The target, an OmpA family protein from Sphingomonas: MTTGRSLKTLTLGCALAAIAGCQTSPPPPVVVPASFTPLGTTAPYLLGDVIGGQKARAAKMRAAKIRPLTPYEVPAYMADLGAELRRQTAGIGLDVLNVGGSIVIRIPATFTFDPGSAAVKATTDATLLEIARTVKTRNRTFVDVIAHTDTSGSPQTNAALSEKRAAAVATYLAGHGVTKARIASRGLGEAAPLYNPEADETQKAANRRIEIRLVPYRTF

The starting design, a 64-residue minibinder: QDDEFDDEGGFSDKELQEIIQEFQQNLQQEKQFFKRYGYSDEQQEKYLKKDLKEFQEFLKEMRQ

In silico complex, binder last:
């Protein structure tokens, strides 16, 4: 797939080969930072749209007796889910985004965790509980929990922290009624930033996030 | 036994092979990710072994 180049290229450094392409003597003019796609489109799991691959994840849903959406059902189903999530998170300032027919709930890491910690803060519990309740009742999506860091610290530490954070939120959702077969989690450390390079603390804070991705479970 | 899977929402041998092939491809991507981001051999083994075990248990359930 064409975006397969982007993950390797992006991790070797900003703009190394992604912008001007493969020429060692390209015109110096253009690094196009906006070519970094917005939400979650650069992650390794993009080859299958869901963590672990579409076929394996769909098989788990089928084994759990969850009925897929037909392609014609998907738009209305996802619109209803998104509207309910926006109602449940109104006034808290969380982003509930539509990305390519999926919903992404974007939660700042500091909302959920103390620095360096993977323990879900008590002050976040009510918000995560409302998300879990809404996601539980609309059970015809995959639920991918993905955690990200900024570029501070080592990649190895960032990978380990983000993996634990994603798992903690996934465990929370499962413990509050979201069927485990729907849930997968992964830490991506600094590999899939929203901003790269990070220009200031605001952009670093935006990169430090948890994304709960709701991907329609559908027939093809 | 295969008839039961096919008739009652089970998975055909072809579907299972496609799922296995996809899993194998995803494992290779995972290995490349671990190498790129400097996971220790012990971390890699732990994560890959967990993924493999969970997938094998899943396949066992699907064949029943």
């Amino acid at each position: 797939m064409t975006t397969g180049r982007s993950l390797k290229t992006l991790t070797l450094g900003c703009a190394l080969a992604a912008i001007a392409g493969c020429q060692t003597s390209p015109p110096p003019p253009v690094v196009v930072p906006a070519s970094f796609t917005p939400l979650g489109t650069t992650a390794p799991y993009l080859l299958g749209d869901v963590i672990g691959g579409q076929k394996a994840r769909a098989a788990k849903m089928r084994a759990a007796k969850i009925r897929p959406l037909t392609p014609y059902e998907v738009p209305a189903y996802m619109a209803d889910l998104g509207a309910e999530l926006r109602r449940q998170t109104a006034g808290i300032g969380l982003d509930v985004l539509n990305v390519g027919g999926s919903i992404v709930i974007r939660i700042p890491a500091t909302f959920t965790f103390d620095p360096g910690s993977a323990a879900v803060k008590a002050t976040t519990d009510a918000t995560l509980l409302e998300i879990a309740r809404t996601v539980k009742t609309r059970n015809r999506t995959f639920v991918d929990v993905i955690a990200h860091t900024d570029t501070s610290g080592s990649p190895q530490t960032n990978a380990a922290l983000s993996e634990k954070r994603a798992a903690a939120v996934a465990t929370y959702l499962a413990g509050h009624g979201v069927t485990k077969a729907r849930i997968a989690s992964r830490g991506l450390g600094e590999a899939a930033p929203l901003y790269n390079p990070e220009a200031d603390e605001t952009q670093k804070a935006a990169n430090r996030r948890i994304e709960i991705r709701l991907v329609p479970y559908r027939t093809f | 036994q295969d008839d039961e899977f096919d008739d009652e929402g089970g998975f055909s041998d072809k579907e299972l092979q496609e799922i296995i092939q996809e899993f194998q491809q995803n494992l290779q991507q995972e290995k490349q990710f671990f190498k790129r981001y400097g996971y220790s051999d012990e971390q890699q083994e732990k994560y890959l072994k967990k993924d493999l075990k969970e997938f094998q248990e899943f396949l066992k359930e699907m064949r029943q």

The binder lays two helices across the site. On one side, the target's Gly52 and Gly53 lead into a helix that presents backbone, alanines and the basic Lys55, Lys60 and Arg62. On the other, the target's nonpolar Pro44, Ala159, Leu188 and Ala191 accompany the charged Glu163 and Arg186. All structures and outcomes here are a model's predictions, untested by experiment.

## Step 1: Tyr47

Glutamine in place of Tyr47, in the binder's second helix, leaves predicted affinity about the same. The tyrosine rests against the target's Glu163, whereas glutamine only grazes its Arg186. A new salt bridge from the binder's Lys50 to Glu163 may compensate. The starting sequence remains the working design.

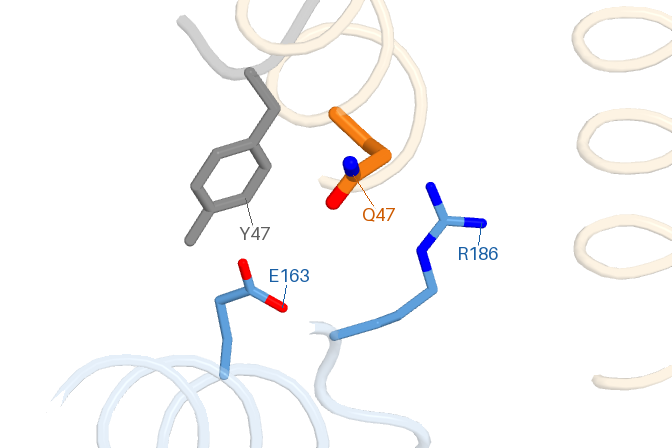
Glutamine (orange) in place of Tyr47 (gray), with the target's Glu163 and Arg186 in blue. Dashes in these pictures mark polar contacts in a single prediction; the text counts only contacts that most of the models share.

## Step 2: Glu22

With tyrosine in place of Glu22, in the first helix, the design is less likely to bind, by the model. Glutamate hydrogen-bonds to the target backbone at Gln54, Lys55 and Ala56, where the start of a helix suits a negative charge. The model cannot place the variant reliably, perhaps because a bulky, neutral ring cannot supply that anchor. Glu22 stays.

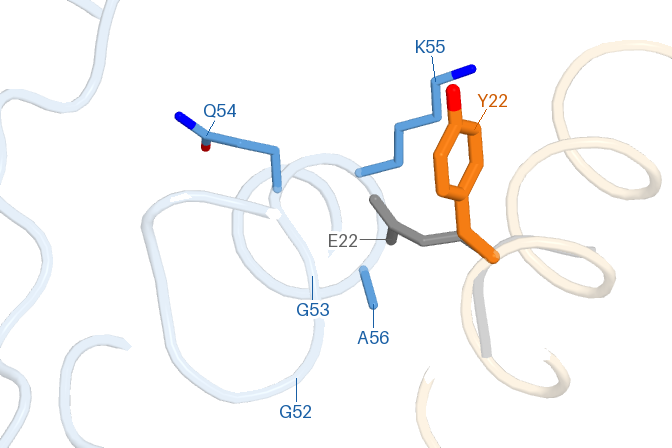
Tyrosine in place of Glu22, overlaid on the earlier pose beside target residues Gly52 to Ala56.

## Step 3: Arg36

Valine in place of Arg36, late in the first helix, comes out level in the prediction. Neither side chain keeps a lasting contact with the target, which probably explains the indifference. The change is not kept.

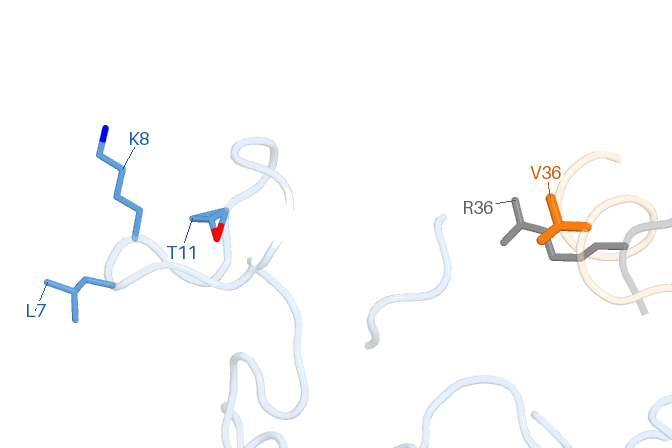
Valine in place of Arg36, with the target's Leu7, Lys8 and Thr11.

## Step 4: Gln29

Phenylalanine in place of Gln29, in the first helix, is expected to enhance affinity. Glutamine only brushes the target's Pro44 and Leu47, while the ring settles against its Pro44, Tyr45 and Leu46. This largely nonpolar stretch seems better served by a hydrophobic partner than by an amide. Phe29 joins the working design.

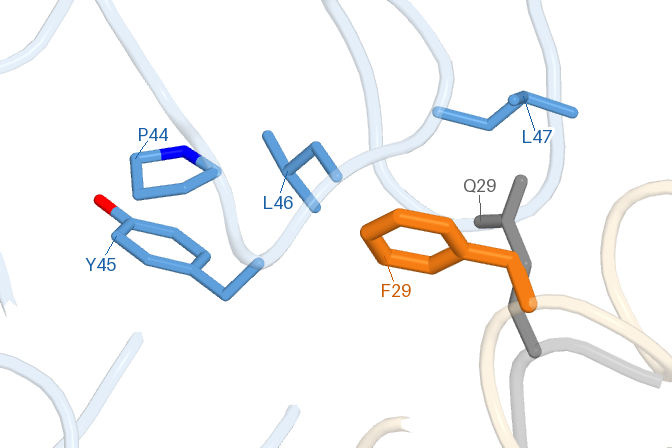
Phenylalanine in place of Gln29, with target residues Pro44 to Leu47.

## Step 5: Tyr39 and Gln43

Methionine in place of Tyr39, in the loop between the helices, and phenylalanine in place of Gln43, in the second helix, together have a negative predicted effect. Position 39 moves from the target's Ala159 to its Pro155. Phe43 takes over Ala159 but cannot make glutamine's hydrogen bond to the backbone of the target's Gln156, and the binder shifts. Either change could be responsible, and both are dropped.

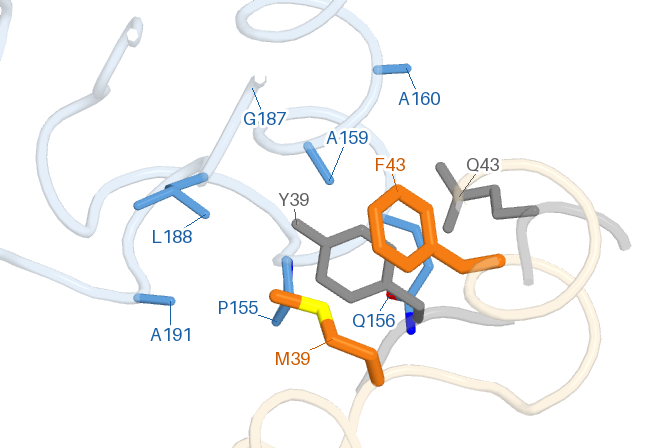
Methionine in place of Tyr39 and phenylalanine in place of Gln43, with target residues including Pro155, Gln156 and Ala159.

## Step 6: Glu22

Predicted affinity decreases with aspartate in place of Glu22. Aspartate keeps the charge and the hydrogen bonds to the target backbone at Gln54 and Lys55, but misses Ala56. The binder moves, and its Gly38 and Gln43 lose their hydrogen bonds to the target's Gln156. Reach appears to matter as well as charge, and glutamate is retained.

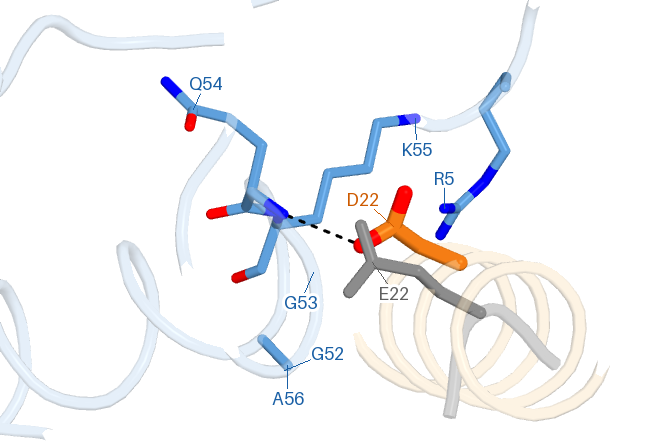
Aspartate in place of Glu22, with target residues including Gln54, Lys55 and Ala56.

## Step 7: Gly10 and Lys50

With lysine in place of Gly10, in the opening loop, and arginine in place of Lys50, in the second helix, the design comes out ahead in the prediction. Position 10 keeps its backbone hydrogen bond to the target's Arg62. Lys50 has no steady partner, but Arg50 forms a salt bridge with the target's Glu163, despite lying near the target's like-charged Arg186. That bridge is a plausible cause, though neither change is tested alone. Both carry forward.

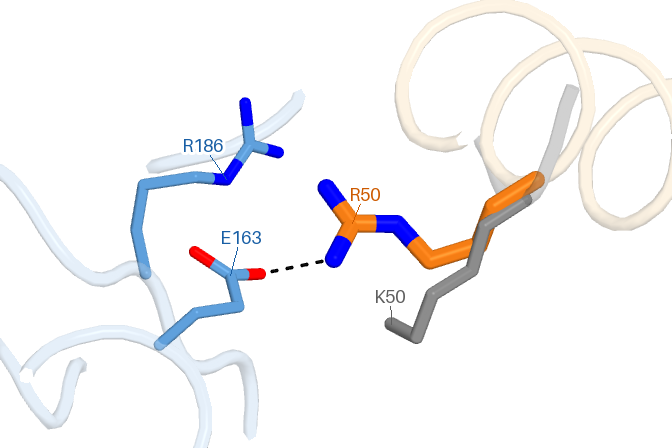
Arginine in place of Lys50, with the target's Glu163 and Arg186.

## Step 8: Phe5 and Tyr39

Leucine in place of Phe5 and glycine in place of Tyr39, both in loops, make the design far less likely to bind, by the model. In the working design, Phe5 lies along target residues Lys65 to Pro68, and Tyr39 meets the target's Ala159. The variant has no dependable placement. Losing either ring, or loosening the loop with glycine, could be the cause. Neither change is kept.

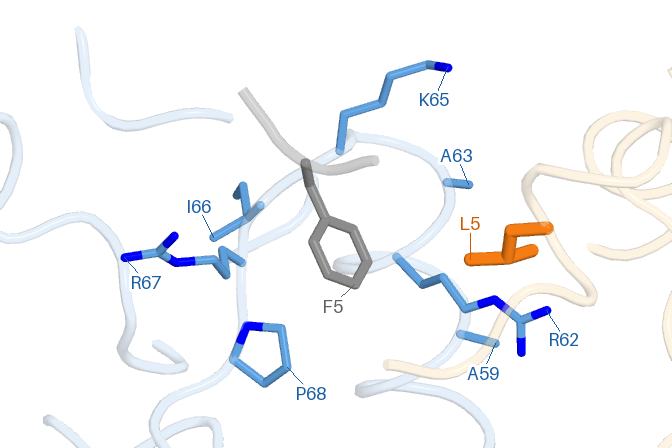
Leucine in place of Phe5, overlaid on the earlier pose, with target residues including Lys65 to Pro68.

## Step 9: Gln43

Asparagine in place of Gln43 has a strongly negative predicted effect. Glutamine lies against the target's Gln156 and hydrogen-bonds to its backbone, while asparagine only skims that residue and the target's Ala159. The same amide on a chain one carbon shorter apparently cannot span the gap. Gln43 stays.

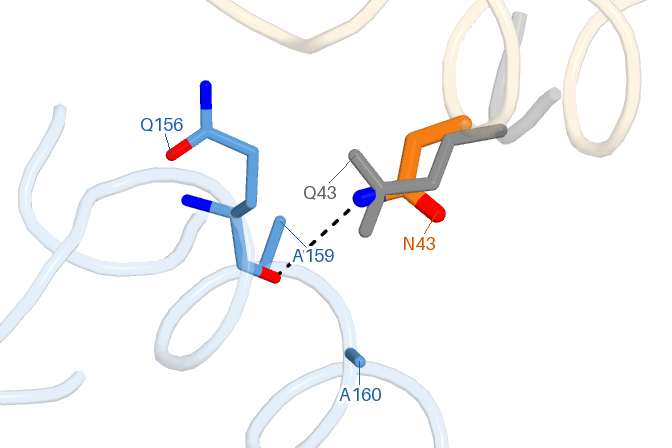
Asparagine in place of Gln43, with the target's Gln156, Ala159 and Ala160.

## Step 10: Phe58

With leucine in place of Phe58, in the second helix, predicted affinity increases. Leucine keeps the contacts with the target's Ala59 and Lys60 and adds its Ala56. Elsewhere, the binder's Glu54 gains a salt bridge to the target's Arg186, and the binder's Arg50 now leans on that arginine. The smaller side chain may let the helix seat better on this alanine-rich surface. Leu58 enters the working design.

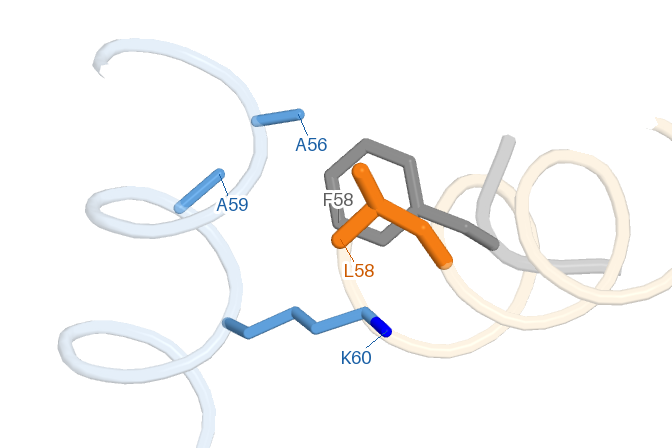
Leucine in place of Phe58, with the target's Ala56, Ala59 and Lys60.

## Step 11: Glu22 and Tyr47

Aspartate in place of Glu22, combined with glutamine in place of Tyr47, comes out far behind in the prediction. Position 22 loses its hydrogen bond to the target's Ala56, and position 47 leaves the target's Glu163 for its Arg186. The binder shifts, and its Glu54 no longer bridges to Arg186. This step alone cannot divide the loss between the changes, and both are discarded.

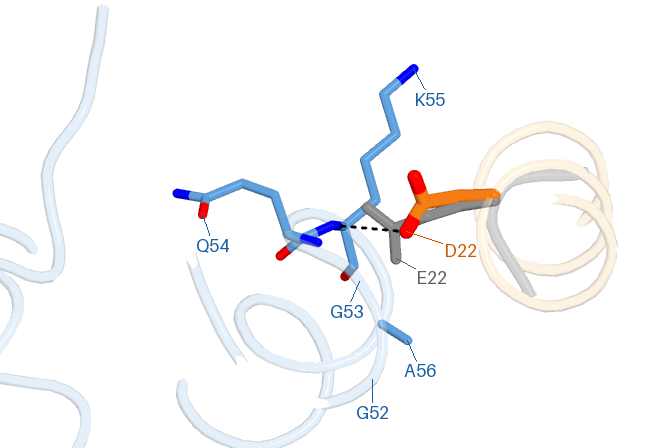
Aspartate in place of Glu22, with the old binder overlaid on the new pose beside target residues Gly52 to Ala56.

## Step 12: Glu22

On its own, aspartate in place of Glu22 is expected to reduce affinity. This time it bonds to the target backbone at Lys55 and Ala56 but misses Gln54. The binder moves and loses the bridge from its Glu54 to the target's Arg186. As in step 6, the shorter acid seems unable to cover the whole helix end, so the working design is unchanged.

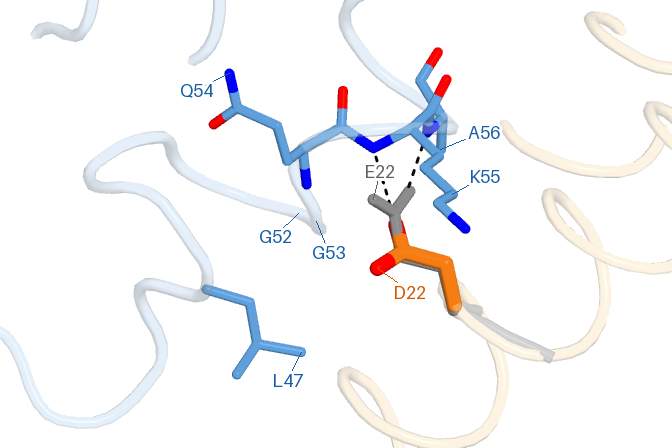
Aspartate in place of Glu22, with the old binder overlaid on the new pose beside the target's Leu47 and Gly52 to Ala56.

## Step 13: Tyr47

With glutamine in place of Tyr47 as the only change, predicted affinity decreases sharply. A hydrogen bond to the target's Glu163 replaces the ring's packing there, but the binder shifts and its Glu54 parts from the target's Arg186. The same change is neutral in step 1, which suggests that the ring supports an arrangement created by the intervening changes. Tyr47 is retained.

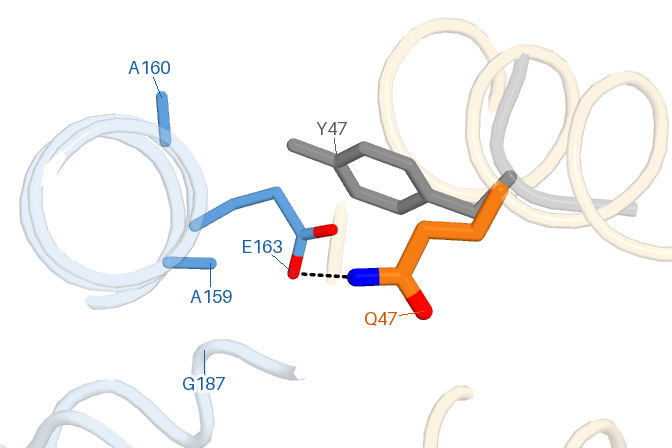
Glutamine in place of Tyr47, with the target's Ala159, Ala160, Glu163 and Gly187.

## Step 14: Gln43 and Tyr47

For asparagine in place of Gln43 plus glutamine in place of Tyr47, the predicted effect is strongly negative. Position 43 loses its hydrogen bond to the target's Gln156, and position 47 trades the target's Glu163 for its Arg186. In the shifted pose, the binder's Arg50 and Glu54 lose their hold on Arg186. Each change is costly alone, and neither rescues the other, so both are dropped.

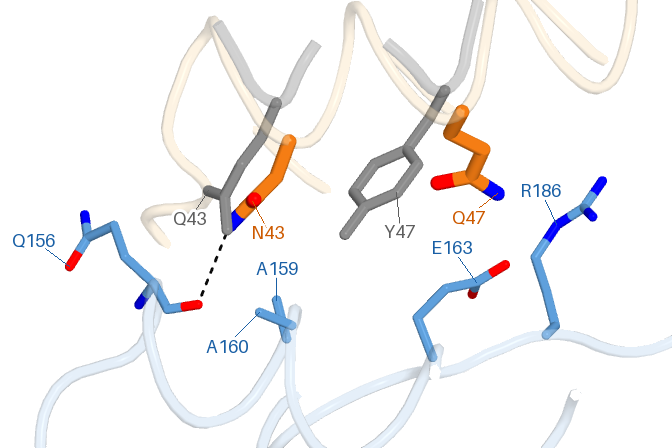
Asparagine in place of Gln43 and glutamine in place of Tyr47, with target residues including Gln156, Glu163 and Arg186.

## Step 15: Tyr39

Phenylalanine in place of Tyr39, in the connecting loop, leaves the design much less likely to bind, by the model. Both rings sit against the target's Ala159, so the contacts do not explain why removing the hydroxyl costs so much. Tyr39 stays.

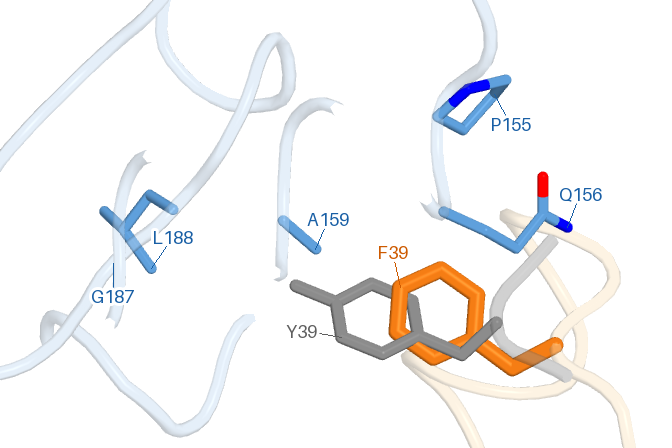
Phenylalanine in place of Tyr39, with target residues including Ala159, Gly187 and Leu188.

## What this target wants

The best design overall: QDDEFDDEGKFSDKELQEIIQEFQQNLQFEKQFFKRYGYSDEQQEKYLKRDLKEFQELLKEMRQ

It carries Lys10, Phe29, Arg50 and Leu58, and comes out far ahead of the start in the prediction, with a confidently modelled interface.

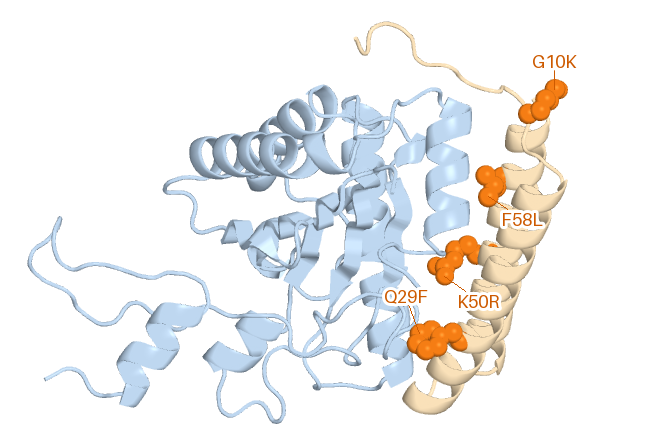
The final complex, with the target in pale blue, the binder in pale orange and the changed side chains as orange spheres.

The predictions favor polar side chains long enough to reach the target's backbone: glutamate at binder position 22 for Gln54 to Ala56, and glutamine at 43 for Gln156. They also favor tyrosine at 39, against the target's Ala159, and, in the final arrangement, at 47, against its Glu163.

For nonpolar contacts, the model prefers leucine to phenylalanine at 58, facing the target's Ala56 and Ala59. It prefers phenylalanine to glutamine at 29, although that ring's contacts are not among those of the final interface. The binder's Phe11, Ile19, Phe33, Tyr37 and Met62 add packing but are untested.

Charges pair up across the modelled site. The binder's Asp7 and Glu15 meet the target's Arg62, its Glu18 meets Lys55, its Asp51 and Glu54 meet Arg186, and its Arg50, introduced together with Lys10, meets Glu163.

The predictions argue against shortening the side chains at 22 or 43, putting tyrosine at 22, replacing Tyr39 even with phenylalanine, and assuming that a change tolerated early, such as glutamine at 47, remains harmless later.